Student: What is the target, and where does the binder sit on it?

Tutor: It is a DUF5678 domain-containing protein from Planctomycetota, possibly just one domain of it. The site combines a largely nonpolar helical face near the N-terminus, an acidic helix, and a loop leading into a strand.

Student: The target sequence is: MNMQEFLKNRQQFCPDELAKYAGKFVAWSPDGSRILASDDDEFRLDATIKASGHDPADVLVSFVPYPDEVILGGGGIVE

The starting design, a helical minibinder of 77 residues, is: SNELLKILEEYAEFIKEVPEEQVDIPVEMVKQLMRQHGISDEIFYEARKWYKEEKKKGEKSPKELYVEMVEKIMKAQ

Folding the sequences together gives this model.
Amino acid sequence: MNMQEFLKNRQQFCPDELAKYAGKFVAWSPDGSRILASDDDEFRLDATIKASGHDPADVLVSFVPYPDEVILGGGGIVE
Amino acid sequence: SNELLKILEEYAEFIKEVPEEQVDIPVEMVKQLMRQHGISDEIFYEARKWYKEEKKKGEKSPKELYVEMVEKIMKAQ
Repeated sequence: MNMQEFLKNRQQFCPDELAKYAGKFVAWSPDGSRILASDDDEFRLDATIKASGHDPADVLVSFVPYPDEVILGGGGIVE
Repeated sequence: SNELLKILEEYAEFIKEVPEEQVDIPVEMVKQLMRQHGISDEIFYEARKWYKEEKKKGEKSPKELYVEMVEKIMKAQ
């Protein structure tokens, strides 16, 4: 896996699309350009990746944080 | 192994260019690298737990914590 390519593609991923996964773990394509799957449970998602025939070492899983609620009206930060 | 150390050193150099709010992605990439080299997931999860707890304290930047996390992993294996 190439970290520079992955991060470049991940940084270009549409923020509004990514926000739909807030609070979930997402599985990224090896080049970082697409979301392959999502799940609330990191270990269940890892099992899904293995069952689909992907090598888990090639598929990065990361958590998508909730939006910062402080900006939206002074509530606490939700995460 | 020397190959793992070389790659982790390259990651540490590259992370200087990563925005602080995106450091969690390189953190998760360390898991993939460890898996590729047959290293236990438990070592990574313990180190990531430490990283997340320290990040909440706000005393060190995510980049500083990333470097320390990698050091903890290398000492633990």

How should I read the results?

Tutor: All the structures and changes in binding come from computation, not measurement. Each round is compared with the parent, the best design up to that point.

Student: Round 1 is R35Y. In the binder's second helix, R35 forms a salt bridge with target D46 and rests against P56 and A57.

Tutor: This is predicted to weaken binding, and the model cannot place the variant reliably. Tyrosine has no positive charge to offer the aspartate, which probably matters.

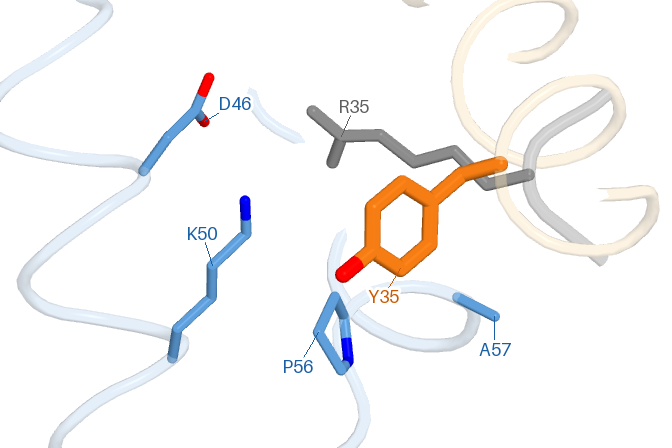
R35Y near target D46, K50, P56 and A57, with the old side chain gray, the new one orange and target residues blue. In every panel, a dashed line is a polar contact in that particular model; the text goes by what most predictions agree on, which may be fewer bonds.

Student: Round 2 pairs Y11H with K31N. Binder Y11, in the first helix, touches target M3, while K31, in the second, makes a salt bridge with target E42.

Tutor: Predicted binding is greatly reduced, with no dependable docking. Histidine offers less nonpolar surface and asparagine loses the charge, so either could be responsible.

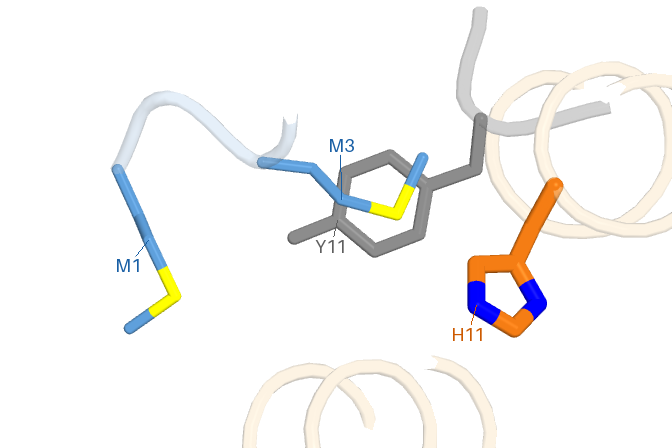
Y11H beside target M1 and M3.

Student: Round 3 brings Q22L and L65V. Q22, in the second helix, touches and hydrogen-bonds to target Q11. L65, in the fourth, has no lasting contact with the target.

Tutor: The pair is predicted to strengthen binding, and both carry forward. L22 still lies against target Q11, without the hydrogen bond, and V65 stays clear of the interface. Binder P19 now reaches target Q11, and binder I25 reaches target L60. Better nonpolar packing is plausible, though neither mutation is tested alone.

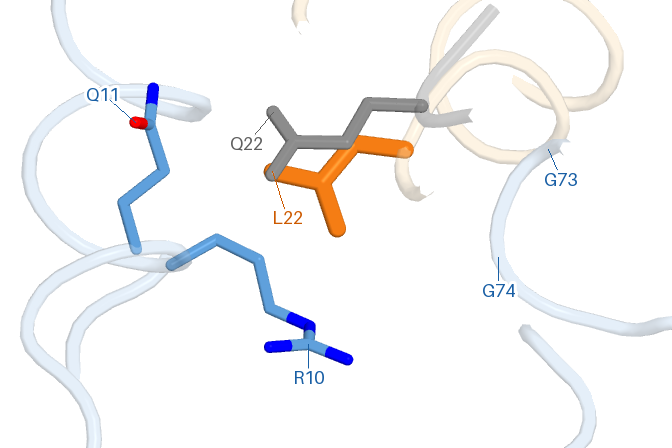
Q22L with target R10, Q11, G73 and G74.

Student: Round 4 changes the third helix with Y45W and Y51H. Y45 leans on target F43, and Y51 makes no consistent target contact.

Tutor: Together they are predicted to be very harmful, leaving the binder's placement uncertain. Tryptophan may be too bulky beside target F43, or losing Y51 may disturb the binder's own fold.

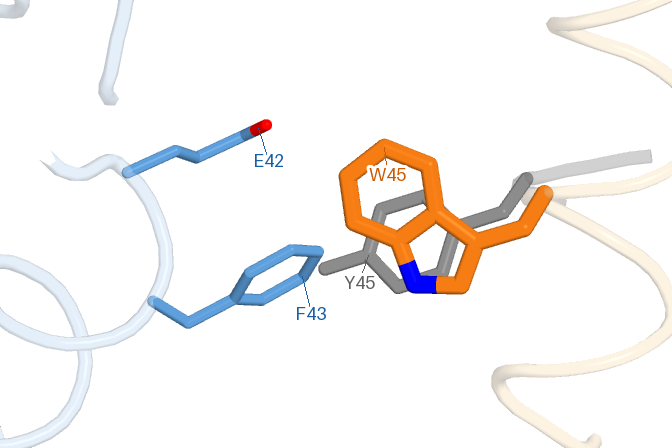
Y45W, overlaid on the parent's pose, near target E42 and F43.

Student: Round 5 is E28F. This second-helix glutamate touches target L60 and sits near the like charge of target E42.

Tutor: It is predicted to weaken binding sharply, and no trustworthy complex emerges. Removing a repulsion sounds attractive, but the ring may not fit here. Without a reliable structure, that remains a guess.

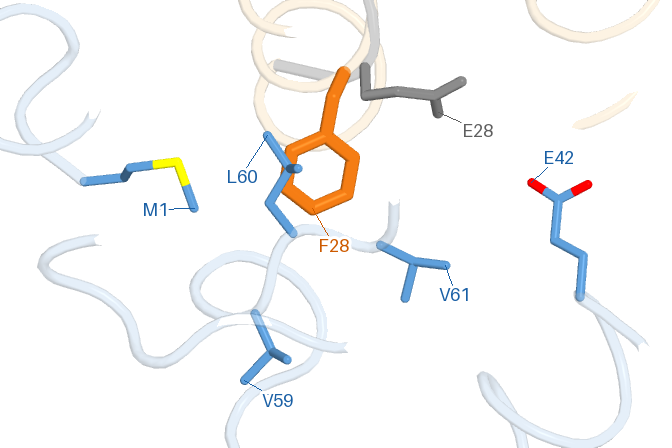
E28F, superimposed on the parent's pose, among target M1, E42, V59, L60 and V61.

Student: Round 6 has E20D and E21Q, early in the second helix. E20 grazes target G73 and G74, and E21 shares a backbone hydrogen bond with G74.

Tutor: Predicted binding is essentially unchanged, so the parent stays. Neither new residue holds a steady target contact, suggesting that those touches on the target's tail contribute little.

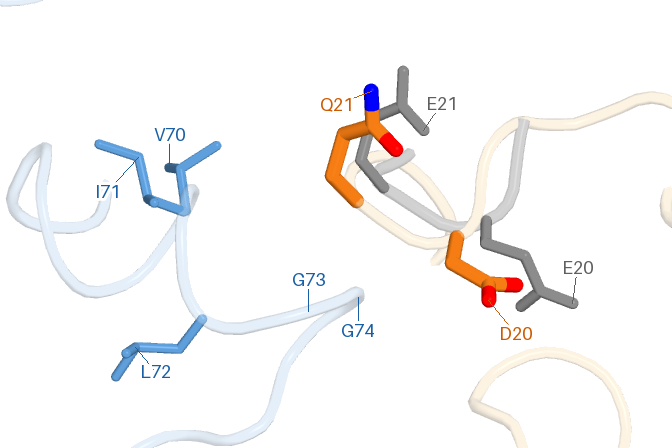
E20D and E21Q beside target V70, I71, L72, G73 and G74.

Student: Round 7 combines F14Q and Q36K. F14, in the first helix, lies against target M3, Q4 and L7. Q36, in the second, touches target A57.

Tutor: Predicted binding is improved, and both join the parent. Q14 keeps only the M3 contact, while K36 keeps A57 and adds a salt bridge to target D58. Binder V18 gains target M3, and binder Q32 gains target M1 but stops packing against A57. Binder P19 loses target Q11. The salt bridge is a tempting explanation, but the gain belongs to the pair.

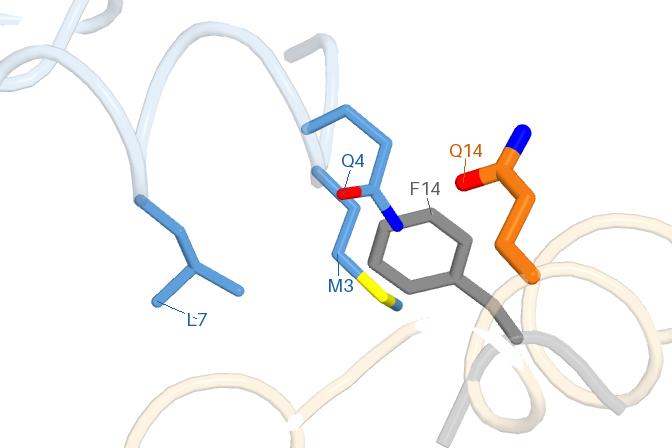
F14Q next to target M3, Q4 and L7.

Student: Round 8 is E28K with Q32H. E28 still sits by target E42 and L60. Q32, one turn along, touches target M1 and hydrogen-bonds to the backbone of A57.

Tutor: These are predicted to be severely harmful, and the docking becomes unreliable. Lysine should suit a nearby glutamate, so simple charge matching doesn't explain it. Histidine may fit the loop poorly, but the two effects cannot be separated.

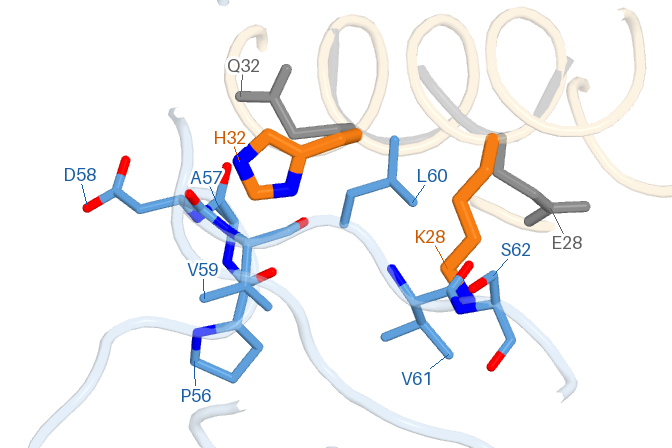
Q32H and E28K, laid over the parent's pose, along target P56 through S62.

Student: Round 9 pairs E28K with I25Y. I25, also in the second helix, nestles against target F6, L7 and L60.

Tutor: Predicted binding falls steeply. Y25 keeps those neighbors and adds packing and a hydrogen bond with target R10, while K28 touches target L60 and S62. But the binder shifts: K31 loses its salt bridge to target E42, and R35 and K36 lose target A57. The larger ring may push it out of position, although E28K is common to this round and the previous one.

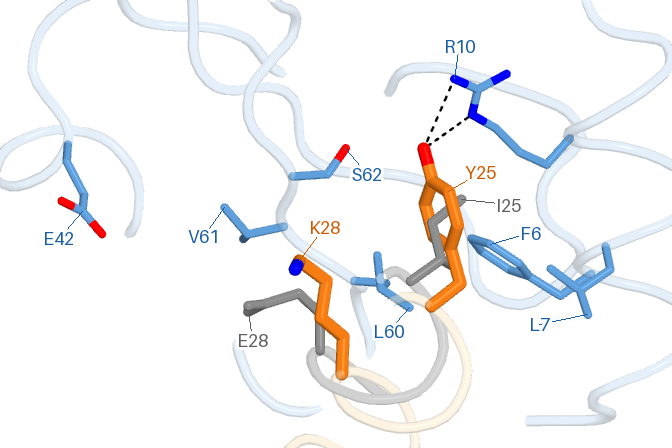
I25Y and E28K with target F6, L7, R10, E42, L60, V61 and S62.

Student: Round 10 is P26M. This second-helix proline touches target M3.

Tutor: The mutation is predicted to be helpful and is kept. M26 reaches both target M3 and L7, and the pose adjusts. Binder L22 gains target R10, binder M29 gains target L7, and binder Q32 hydrogen-bonds to the target's V59 backbone. Binder V18 loses target M3 and L7, and binder I25 also loses that leucine. Flexible, nonpolar methionine probably fills this patch better, and removing proline may steady the helix.

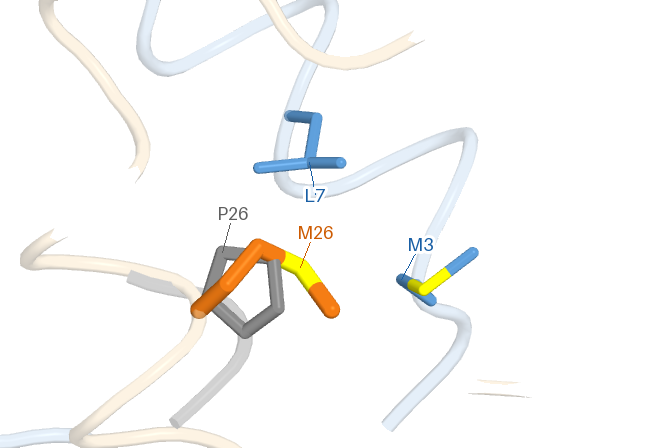
P26M beside target M3 and L7.

Student: Round 11 is Q32L. Binder Q32 now touches target M1, A57 and L60, and hydrogen-bonds to the backbone of P56, A57 and V59.

Tutor: Leucine is predicted to strengthen binding, so it enters the parent. It gives up those hydrogen bonds and fits against target M1, A57, V59 and L60, while binder R35 gains a hydrogen bond to the target's P56 backbone. A shorter side chain may suit this mostly nonpolar hollow.

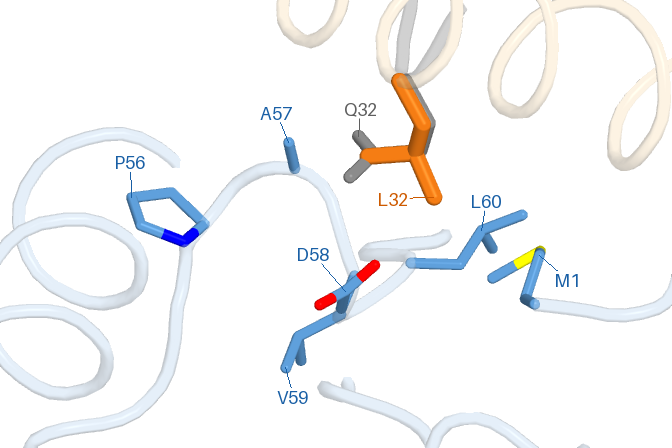
Q32L among target M1 and P56 through L60.

Student: Round 12 tries L32Q with K36N. L32 occupies that hollow, and K36 touches target A57 and pairs with D58.

Tutor: Predicted binding is much reduced. Q32 recovers its backbone hydrogen bonds and touches target M1 and L60, but N36 only brushes target A57 and D58. Binder R35 loses both its packing and its hydrogen bond with target P56. Undoing the previous gain likely explains part of this, and a looser hold on the loop may add to it.

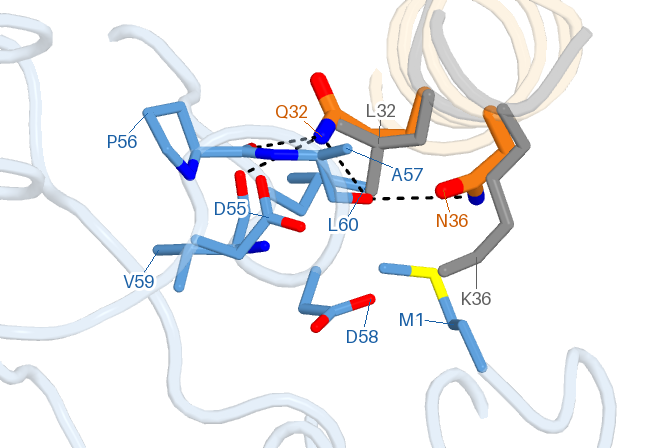
L32Q and K36N near target M1 and D55 through L60.

Student: Round 13 is L32N alone, replacing the leucine against target M1, A57, V59 and L60.

Tutor: It is predicted to be harmless, with no real gain, so leucine stays. N32 touches target A57 and hydrogen-bonds to the backbone of A57 and V59, while binder R35 loses its hydrogen bond to target P56. Asparagine is about as long as leucine, so size may matter more here than polarity.

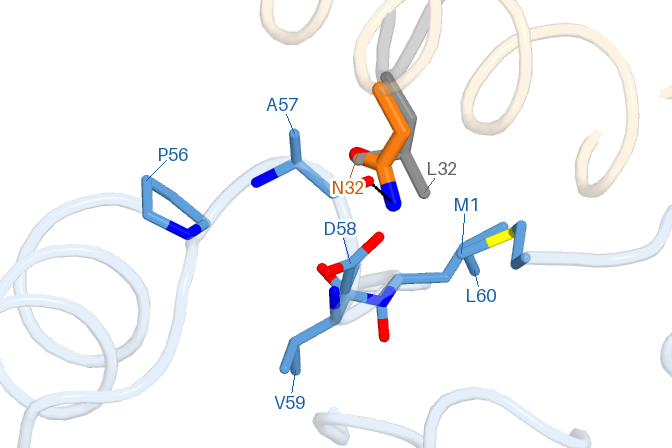
L32N with target M1 and P56 through L60.

Student: Round 14 is K36L, at the lysine that contacts target A57 and D58.

Tutor: Predicted binding stays about level, and the parent keeps lysine. L36 retains the A57 contact without the salt bridge. That bridge therefore seems dispensable, at least when a side chain still covers the alanine.

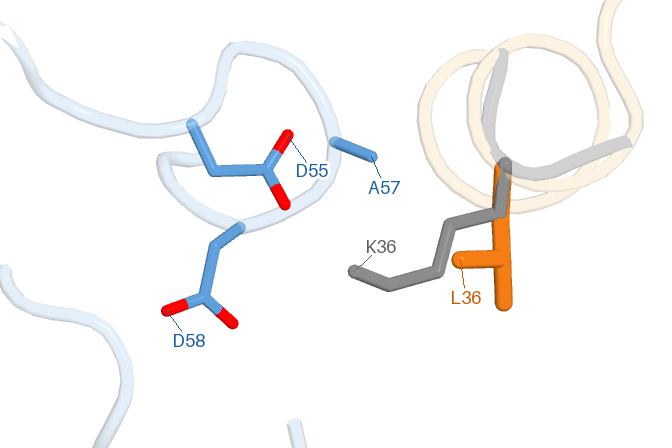
K36L near target D55, A57 and D58.

Student: Round 15 joins K31Y to L32N. K31 pairs with target E42, and L32 sits against the target's loop.

Tutor: The combination is predicted to weaken binding greatly, and the model finds no convincing arrangement. Since L32N alone is tolerated, suspicion falls on K31Y, which trades the salt bridge for a bulky, uncharged ring.

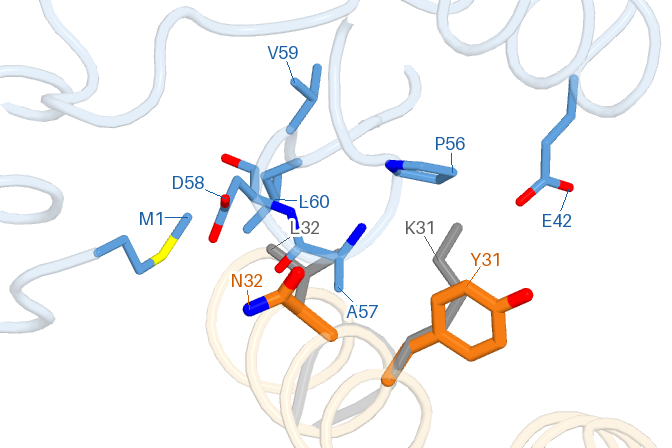
L32N and K31Y, placed on the parent's pose, with target M1, E42 and P56 through L60.

Student: Round 16 is Y11F. Binder Y11 rests on target M3.

Tutor: Predicted binding is effectively the same, so tyrosine remains. F11 also touches target M3, suggesting that the hydroxyl adds little to the ring's contact.

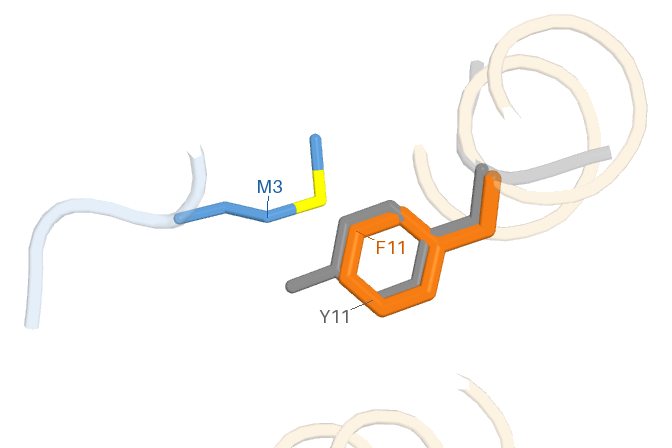
Y11F beside target M3.

Student: Which design comes out best overall?

Tutor: The one from round 11, carrying F14Q, Q22L, P26M, Q32L, Q36K and L65V. Its predicted binding is far better than the starting design's, and its interface is modelled with confidence.

Its sequence is: SNELLKILEEYAEQIKEVPEELVDIMVEMVKLLMRKHGISDEIFYEARKWYKEEKKKGEKSPKEVYVEMVEKIMKAQ

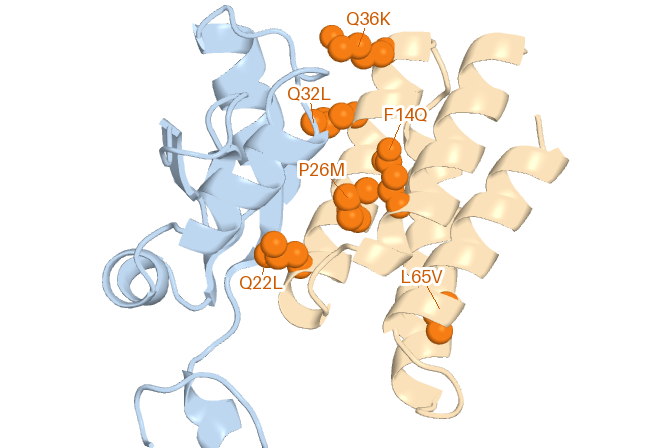
The final complex, with the target pale blue, the binder pale orange and side chains that differ from the start shown as orange spheres.

Student: So what does this target want from a binder?

Tutor: The predictions favor a second helix that lays nonpolar side chains across target M3, F6, L7 and L60. Binder L22, I25, M26 and M29 supply these, with methionine preferred to proline at 26. Position 32 suits compact leucine or asparagine against the target's loop, and at 36 either lysine or leucine can cover target A57. Tyrosine or phenylalanine serves at binder position 11.

They also favor positive charges facing the acidic helix: binder K31 and R48 toward target E42, and binder R35 toward target D46. Binder Y45 covers target F43, though neither it nor M29 or R48 is tested alone.

Avoid trading K31 or R35 for uncharged residues, and be wary of larger rings at binder positions 25, 28, 32 and 45, remembering that most of that evidence comes from paired mutations. Keep binder E28 despite its like-charged neighbor, because every variant replacing it is predicted to bind much more weakly.